Nanobody substitutions against angiopoietin-1-like from Ostreidae

Target, angiopoietin-1-like from Ostreidae: MDISEGGWTVIQNRFNGSLDFNRNWTDYKNGFGSPIGEYWIGNEVIYELTKNLSNFLHVTIMLTNVISLFQQYETLSIANELDNYILYLVGNSSGTLGDRMIKVPSGGKLNGMRFSTKDRDNDRHPGSCANKHLGGWWHNSCHDLYGSSSWIQPWYPKIGGGALIRETVMMVKRSYGKTTRSKSVSRNGRGNLLFWIFLQEL

Starting nanobody, numbered sequentially along its chain: QVQLVESGGGLVQPGRSLRLSCAASGYKLSSAIVAWYRQAPGKQRELVASIIDDDQTVYADSVKGRFTISRDNGKNTVYLQMNSLKPEDTAVYYCNVIVKNYWGQGTQVTVSS

In silico complex, binder last:
């Protein structure tokens, strides 16, 4: 899957478990891994992509039986580091995975949650969900199975286990005709963003 | 044309309450994520509270338990109820529609003896 295919930017790619996703805050902030392998693009890059511009969020999971499942959210935004990269999802979603981020029937909503890592606990659980489930994410409470494994929260219960997952991809894409971002604002970090995207493709 | 108008600011003594209002025209707030930000002199603008839907809210740690964000869809208005005000709450308070980047002009809150 190409980072810039059709204007999509890959923010997470996982396909063989070779990269450790149980990382600290600084690594999730700056990004880790390689564009030709597994990686997390970095929370600062996600913030810059989404702070003043509407972006679709697309999540794809390929199972070991080659069934591909997806969920697409109309708009993703995250807050800056000062606000702990709070997750904001605006509008509805559609797809074959089901919504596990906005309107979760079990009450484990992720919309509005702060990002947490093993060294920075911002979840609603008394203990650290990121430490318990070995990965950075917008953890809410880890009393349920939704917080299991660093592979694909929150869709673990839908899929029935991490062993059935072959690949996961998270991508964002600018929404057409809906942005209020000024051209001067859109150029803030634009060169840096293009540089990051180019490096990720290599 | 979208407009957000904040009101309800003023000068109050510590321990008192104020209710800020953010009324919108040209945009329906019922389907939006709306936030209150504040900026004190010499400080960066910071999140105070956001309302994602009727049962999902986010608060800064410094205001949790004292401030309540709410929405009245019939009036297309979002409120910030500020109880037990402290001098450190003194700031200009701004209403913002997250992602759409619509901002109001701000309303001054001053908490002083």

All structures here are computed, and their effects on binding are predicted rather than measured.

1. In the binder's CDR2, S50 rests against target Y88 and hydrogen-bonds to it. What does S50N do? Result: The variant is less likely to bind than the starting design, by the model, and S50 stays. No reliable pose emerges, so the new contacts are unknown. Asparagine can also hydrogen-bond, but it may be too large for the space beside the tyrosine.

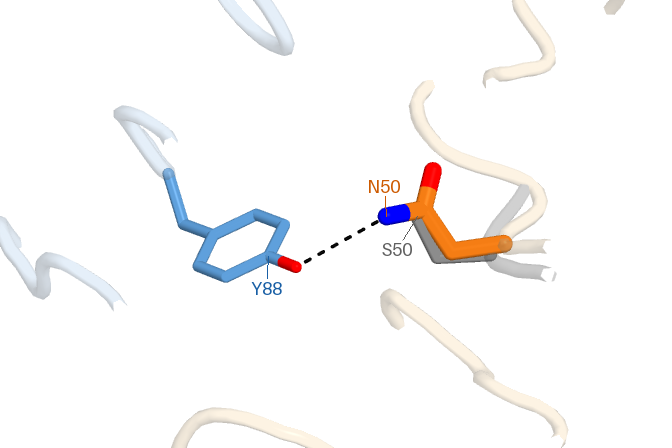
S50N beside target Y88, with the old side chain in gray, the new one in orange and target residues in blue. Throughout, dashed lines are the polar contacts of just the one model drawn; the text counts only contacts that most of the models share.

2. Binder V99, in CDR3, lies against target S54, T75 and V90. How does V99A fare? Result: A large predicted gain makes this the best design so far. A99 gives up the valine's packing and forms a backbone-to-backbone hydrogen bond with target S54, while binder N101 exchanges its hydrogen bond to target N52 for one between their backbones. The smaller side chain probably lets the loop approach closely enough for the main chains to pair.

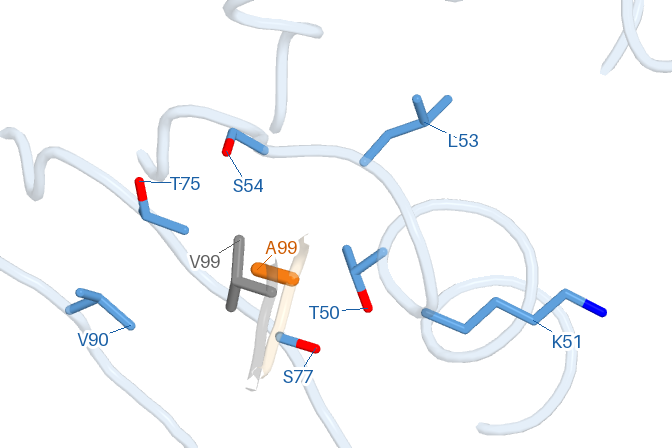
V99A with target S54, T75, V90 and their neighbors.

3. The next CDR3 residue, K100, hydrogen-bonds to target S54. What follows from K100F? Result: The substitution is predicted to be strongly deleterious and is dropped. F100 touches S54 without the hydrogen bond, and binder N101 loses contact with target N52. A new salt bridge from binder D61 to target R114 apparently cannot make up for disturbing this polar patch.

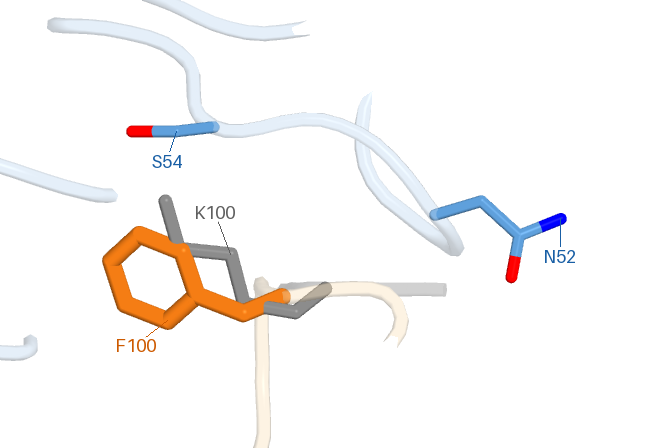
K100F with target N52 and S54.

4. S50R puts a long, charged side chain where the CDR2 serine touches and hydrogen-bonds to target Y88. How does it compare with the best design so far? Result: The predicted loss is large, and serine is kept. The variant cannot be placed on the target with confidence. Together with S50N, this suggests that there is little spare room here.

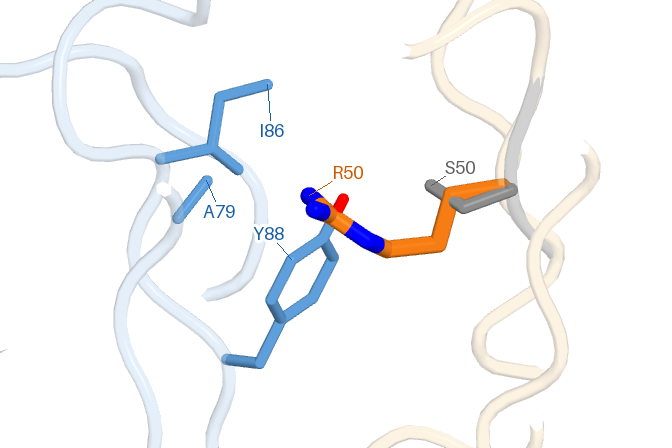
S50R laid onto the earlier design's pose, with target A79, I86 and Y88.

5. In CDR1, binder I33 contacts target Y88 and V90. What is the effect of I33F? Result: It is predicted to be neutral, so I33 remains. F33 keeps those contacts and also reaches target L89 and N111. Binder D53 now touches and hydrogen-bonds to N111, and binder Q56 bonds to target K109. The contacts do not explain why these additions bring no benefit.

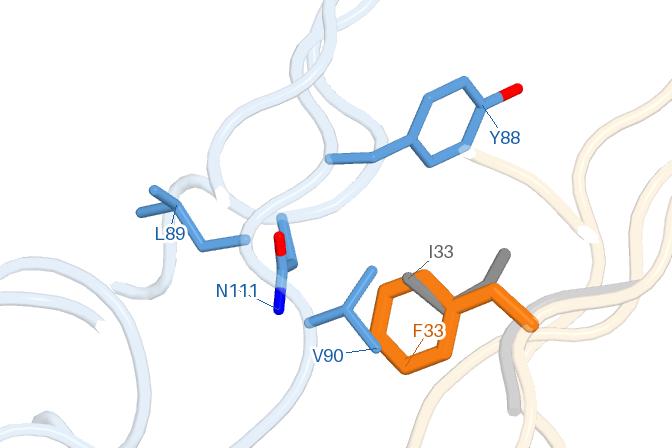
I33F with target Y88, L89, V90 and N111.

6. Binder N101, in CDR3, sits against target N52, and their backbones share a hydrogen bond. What happens with N101D, similar in size but negatively charged? Result: The variant is about as likely to bind, by the model, and is not carried forward. D101 only grazes N52, which suggests that the asparagine's close contact is not essential.

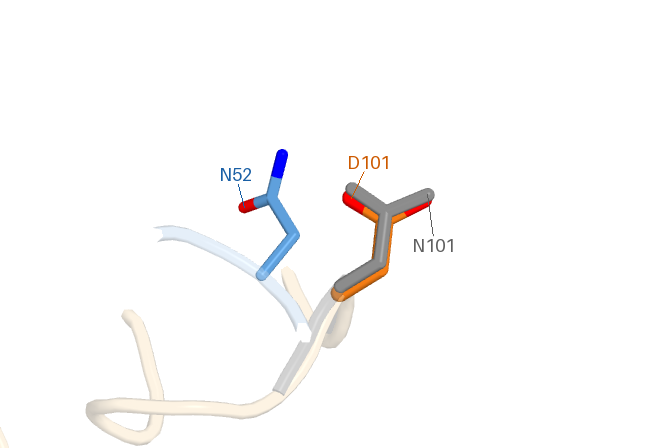
N101D beside target N52.

7. Binder I52, in CDR2, lies against target Y88 and N111, while binder N101 meets target N52. How do I52Y and N101Q fare together? Result: The pair brings a large predicted loss, and neither substitution is kept. There is no dependable pose to inspect. Both side chains grow, so crowding is plausible, but either or both could be responsible.

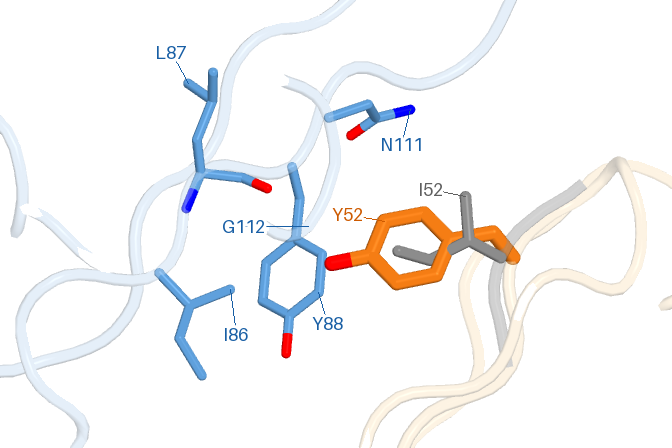
I52Y laid onto the earlier design's pose, near target Y88, N111 and G112.

8. N101G removes the side chain from the CDR3 residue that touches target N52 and bonds to its backbone. What does the model predict? Result: The substitution is predicted to be beneficial and joins V99A in the best design so far. G101 loses the packing but keeps the backbone bond, and the backbone of binder A99 gains further hydrogen bonding to target S54. Glycine's small size and flexibility may help the loop settle against the target.

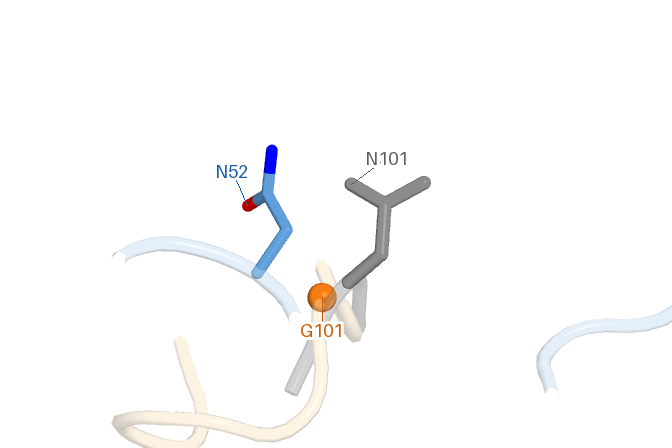
N101G beside target N52.

9. Binder G101 now meets target N52 through a backbone hydrogen bond. What comes of G101L? Result: This variant is much less likely to bind, by the model, so glycine stays. L101 leans on N52, but the backbone bond is gone. Since N101D gives up that bond with no clear cost, a likelier cause is leucine's hydrophobic bulk at a polar site, perhaps along with lost flexibility.

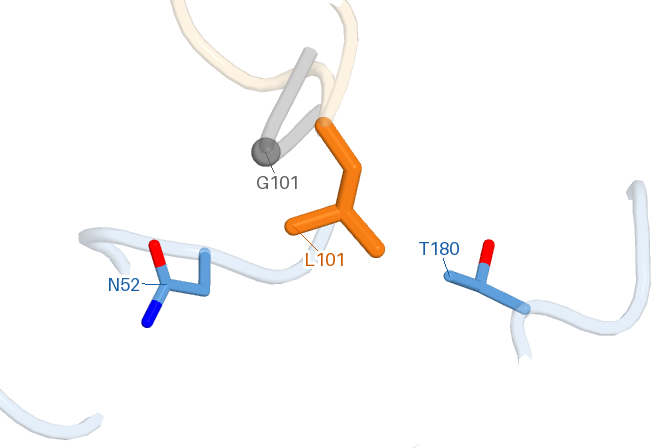
G101L with target N52 and T180.

10. In CDR2, binder S50 touches and hydrogen-bonds to target Y88, and the backbone of binder Y59 bonds to target R114. What do S50Q and Y59F do together? Result: They are predicted to be strongly deleterious and are set aside. No trustworthy pose is found. S50Q is the likelier cause, given the losses with other large residues there and the fact that a backbone bond does not need tyrosine's hydroxyl, but the variant does not isolate it.

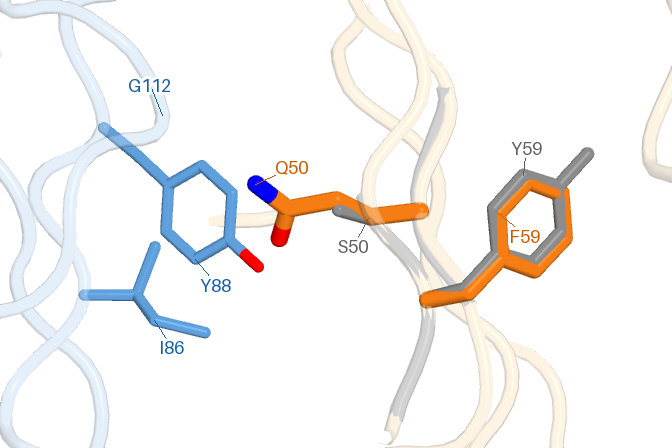
S50Q and Y59F laid onto the earlier design's pose, with target I86, Y88 and G112.

11. Binder Q56, in CDR2, hydrogen-bonds to the backbone of target N111, and binder A99 bonds through its own backbone to target S54. What is the outcome of Q56Y with A99F? Result: The predicted loss is large, and the best design so far is unchanged. The binder's placement becomes uncertain. A ring at position 99 may block the close approach that alanine allows, though losing the glutamine could also matter.

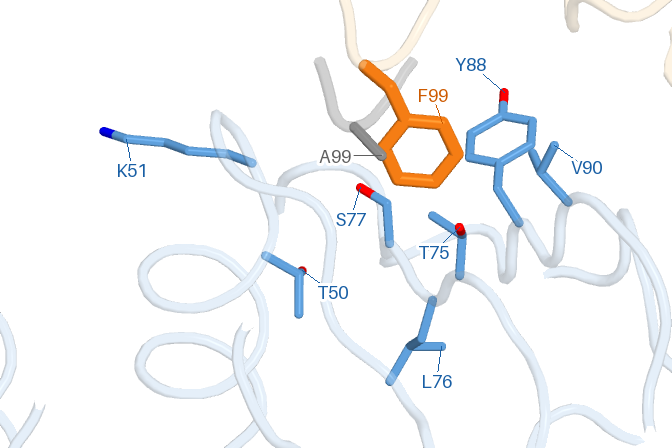
A99F among target residues including T75, S77, Y88 and V90.

12. Within CDR2, binder I52 contacts target Y88 and N111, and binder V58 contacts target G112. How does the combination of I52F and V58I fare? Result: It is more likely to bind, by the model, and becomes the best design so far. Both positions keep their contacts, with F52 adding target G112 and I58 adding target I86 and Y88. Binder D53 gains a hydrogen bond to the backbone of target G91, and target K109 gains a salt bridge from binder D54 and a hydrogen bond from binder Q56. Binder Y59 loses its bond to target R114. Fuller hydrophobic cover around Y88 may explain the gain, but neither substitution can be credited alone.

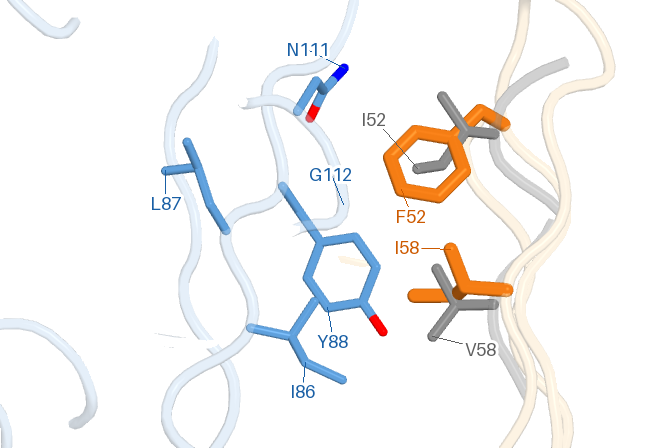
I52F and V58I with target I86, L87, Y88, N111 and G112.

13. Binder F52 covers target Y88, N111 and G112, while binder A99 pairs with the backbone of target S54. What happens with F52I and A99L? Result: A large loss is predicted, so F52 and A99 stay. The model finds no convincing arrangement of the complex. Isoleucine at 52 is tolerated in earlier designs, so suspicion falls mainly on leucine at 99, where even valine seems too large.

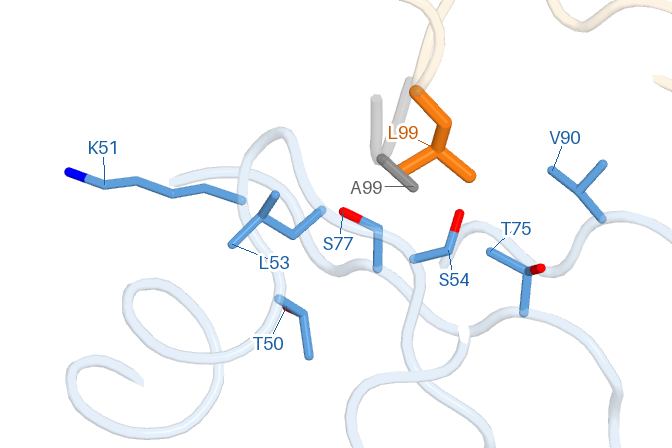
A99L with target S54, T75, V90 and their neighbors.

14. Binder I33 touches target Y88 and V90, and binder F52 touches target Y88, N111 and G112. What is predicted for I33Y with F52M? Result: The variant is much less likely to bind, by the model, and is discarded. Y33 keeps the isoleucine's contacts, touches target L89, and hydrogen-bonds to that residue's backbone and to target N111. M52 no longer reaches G112. Binder Y59 regains its bond to target R114, but binder D53, Q56 and D61 lose, respectively, the bond to target G91, the packing against target K109 and the salt bridge with R114. These losses may outweigh the new bonds, though the share due to each substitution is unknown.

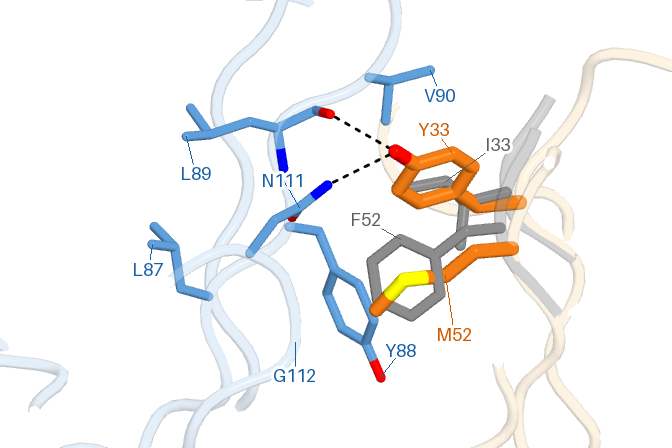
I33Y and F52M with target Y88, L89, V90, N111 and G112.

15. Binder I33 in CDR1 meets target Y88 and V90, and binder I58 in CDR2 meets target I86, Y88 and G112. What do I33L and I58W do? Result: Together they are predicted to be strongly deleterious, and both isoleucines remain. The pose is too uncertain to assign contacts. Tryptophan may overfill the space at 58, although leucine's different branching at 33 cannot be ruled out.

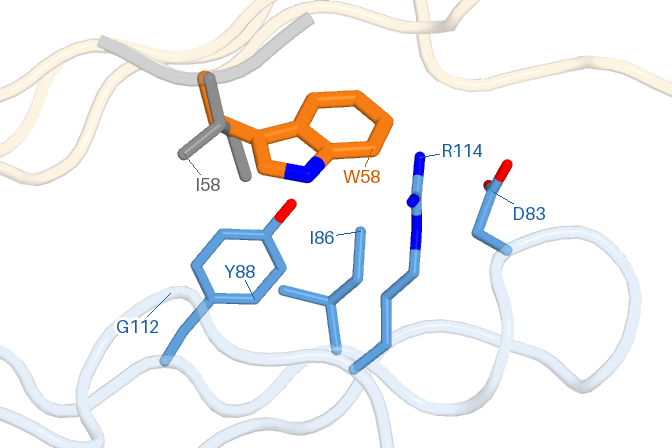
I58W with target D83, I86, Y88, G112 and R114.

16. In CDR2, binder D53 hydrogen-bonds to the backbone of target G91, while binder Y59 only brushes target R114. How do D53N and Y59M fare? Result: The pair gives a predicted loss and is not kept. Binder N53 makes no lasting contact with the target, and M59 stays at the fringe of R114. The missing G91 bond is the likelier explanation, perhaps because aspartate is the better hydrogen-bond acceptor, but Y59M may contribute.

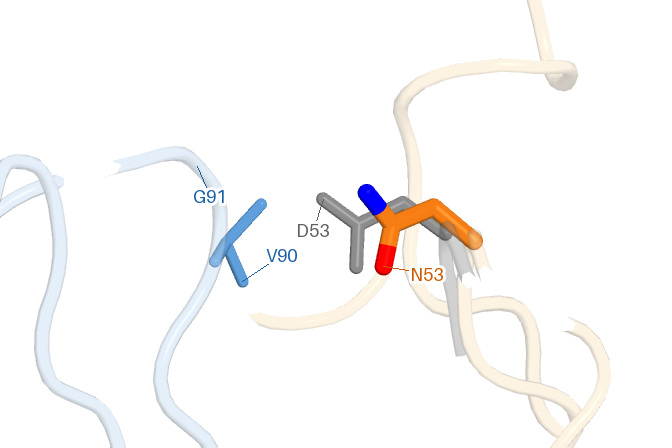
D53N with target V90 and G91.

17. The ring of binder F52 lies against target Y88, N111 and G112. What is the effect of F52R? Result: The predicted loss is large, and phenylalanine is retained. No reliable pose is obtained. A flexible, charged side chain probably replaces the ring's packing poorly and is costly to shield from water.

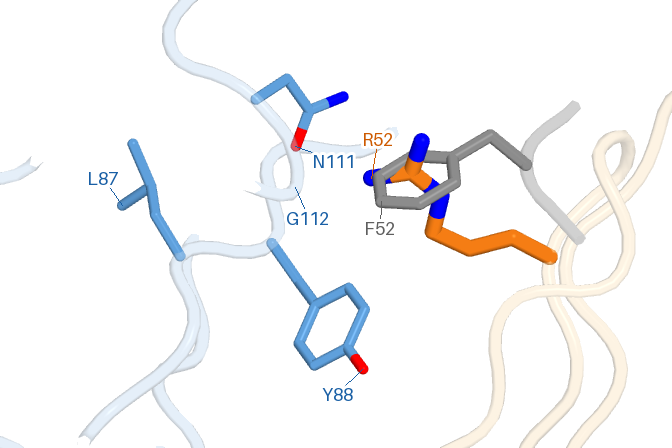
F52R with target L87, Y88, N111 and G112.

The best design overall is variant 12, which carries I52F, V58I, V99A and N101G. By the model, it is much more likely to bind than the starting nanobody, and its interface is predicted with confidence.

Final sequence: QVQLVESGGGLVQPGRSLRLSCAASGYKLSSAIVAWYRQAPGKQRELVASIFDDDQTIYADSVKGRFTISRDNGKNTVYLQMNSLKPEDTAVYYCNVIAKGYWGQGTQVTVSS

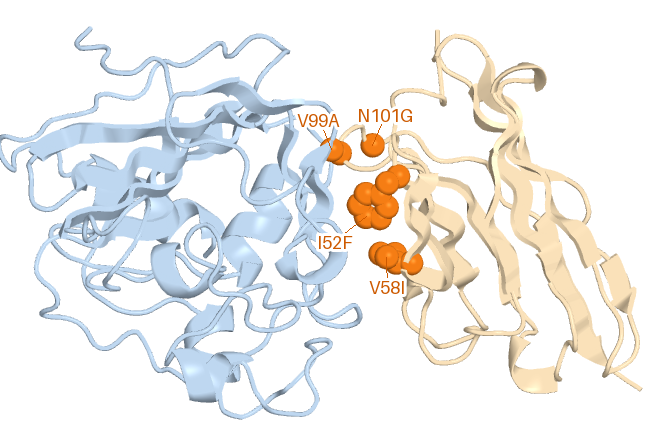
The whole final complex, with the target in pale blue, the binder in pale orange and the side chains that differ from the start as orange spheres.

The predictions favor a binder that surrounds target Y88 with hydrophobic side chains, here I33, F52, I58 and I98, and hydrogen-bonds to it through the small S50. F52 and I58 are supported as a pair, and phenylalanine at 33 is tolerated without benefit. In CDR3, they favor alanine at 99 and glycine at 101, which seem to let the backbone approach target S54, with binder K100 kept for its hydrogen bond to that residue.

Around this core, the modelled interface is mostly polar. Binder D53 bonds to target G91, binder D54 and Q56 engage target K109, and Q56 also bonds to target N111. From the binder's framework, D61 pairs with target R114, while Q44 and L47 meet target L82 and D83, though no variant tests those positions.

The predictions argue against larger residues at binder position 50, arginine at 52, phenylalanine at 100 and leucine at 101. Bulk at 99 also looks unfavorable, while the case against tryptophan at 58, tyrosine or methionine at 52 and asparagine at 53 rests only on paired substitutions. Extra contacts alone are a poor guide here, since trimming a side chain can bring a predicted gain and adding contacts can bring none.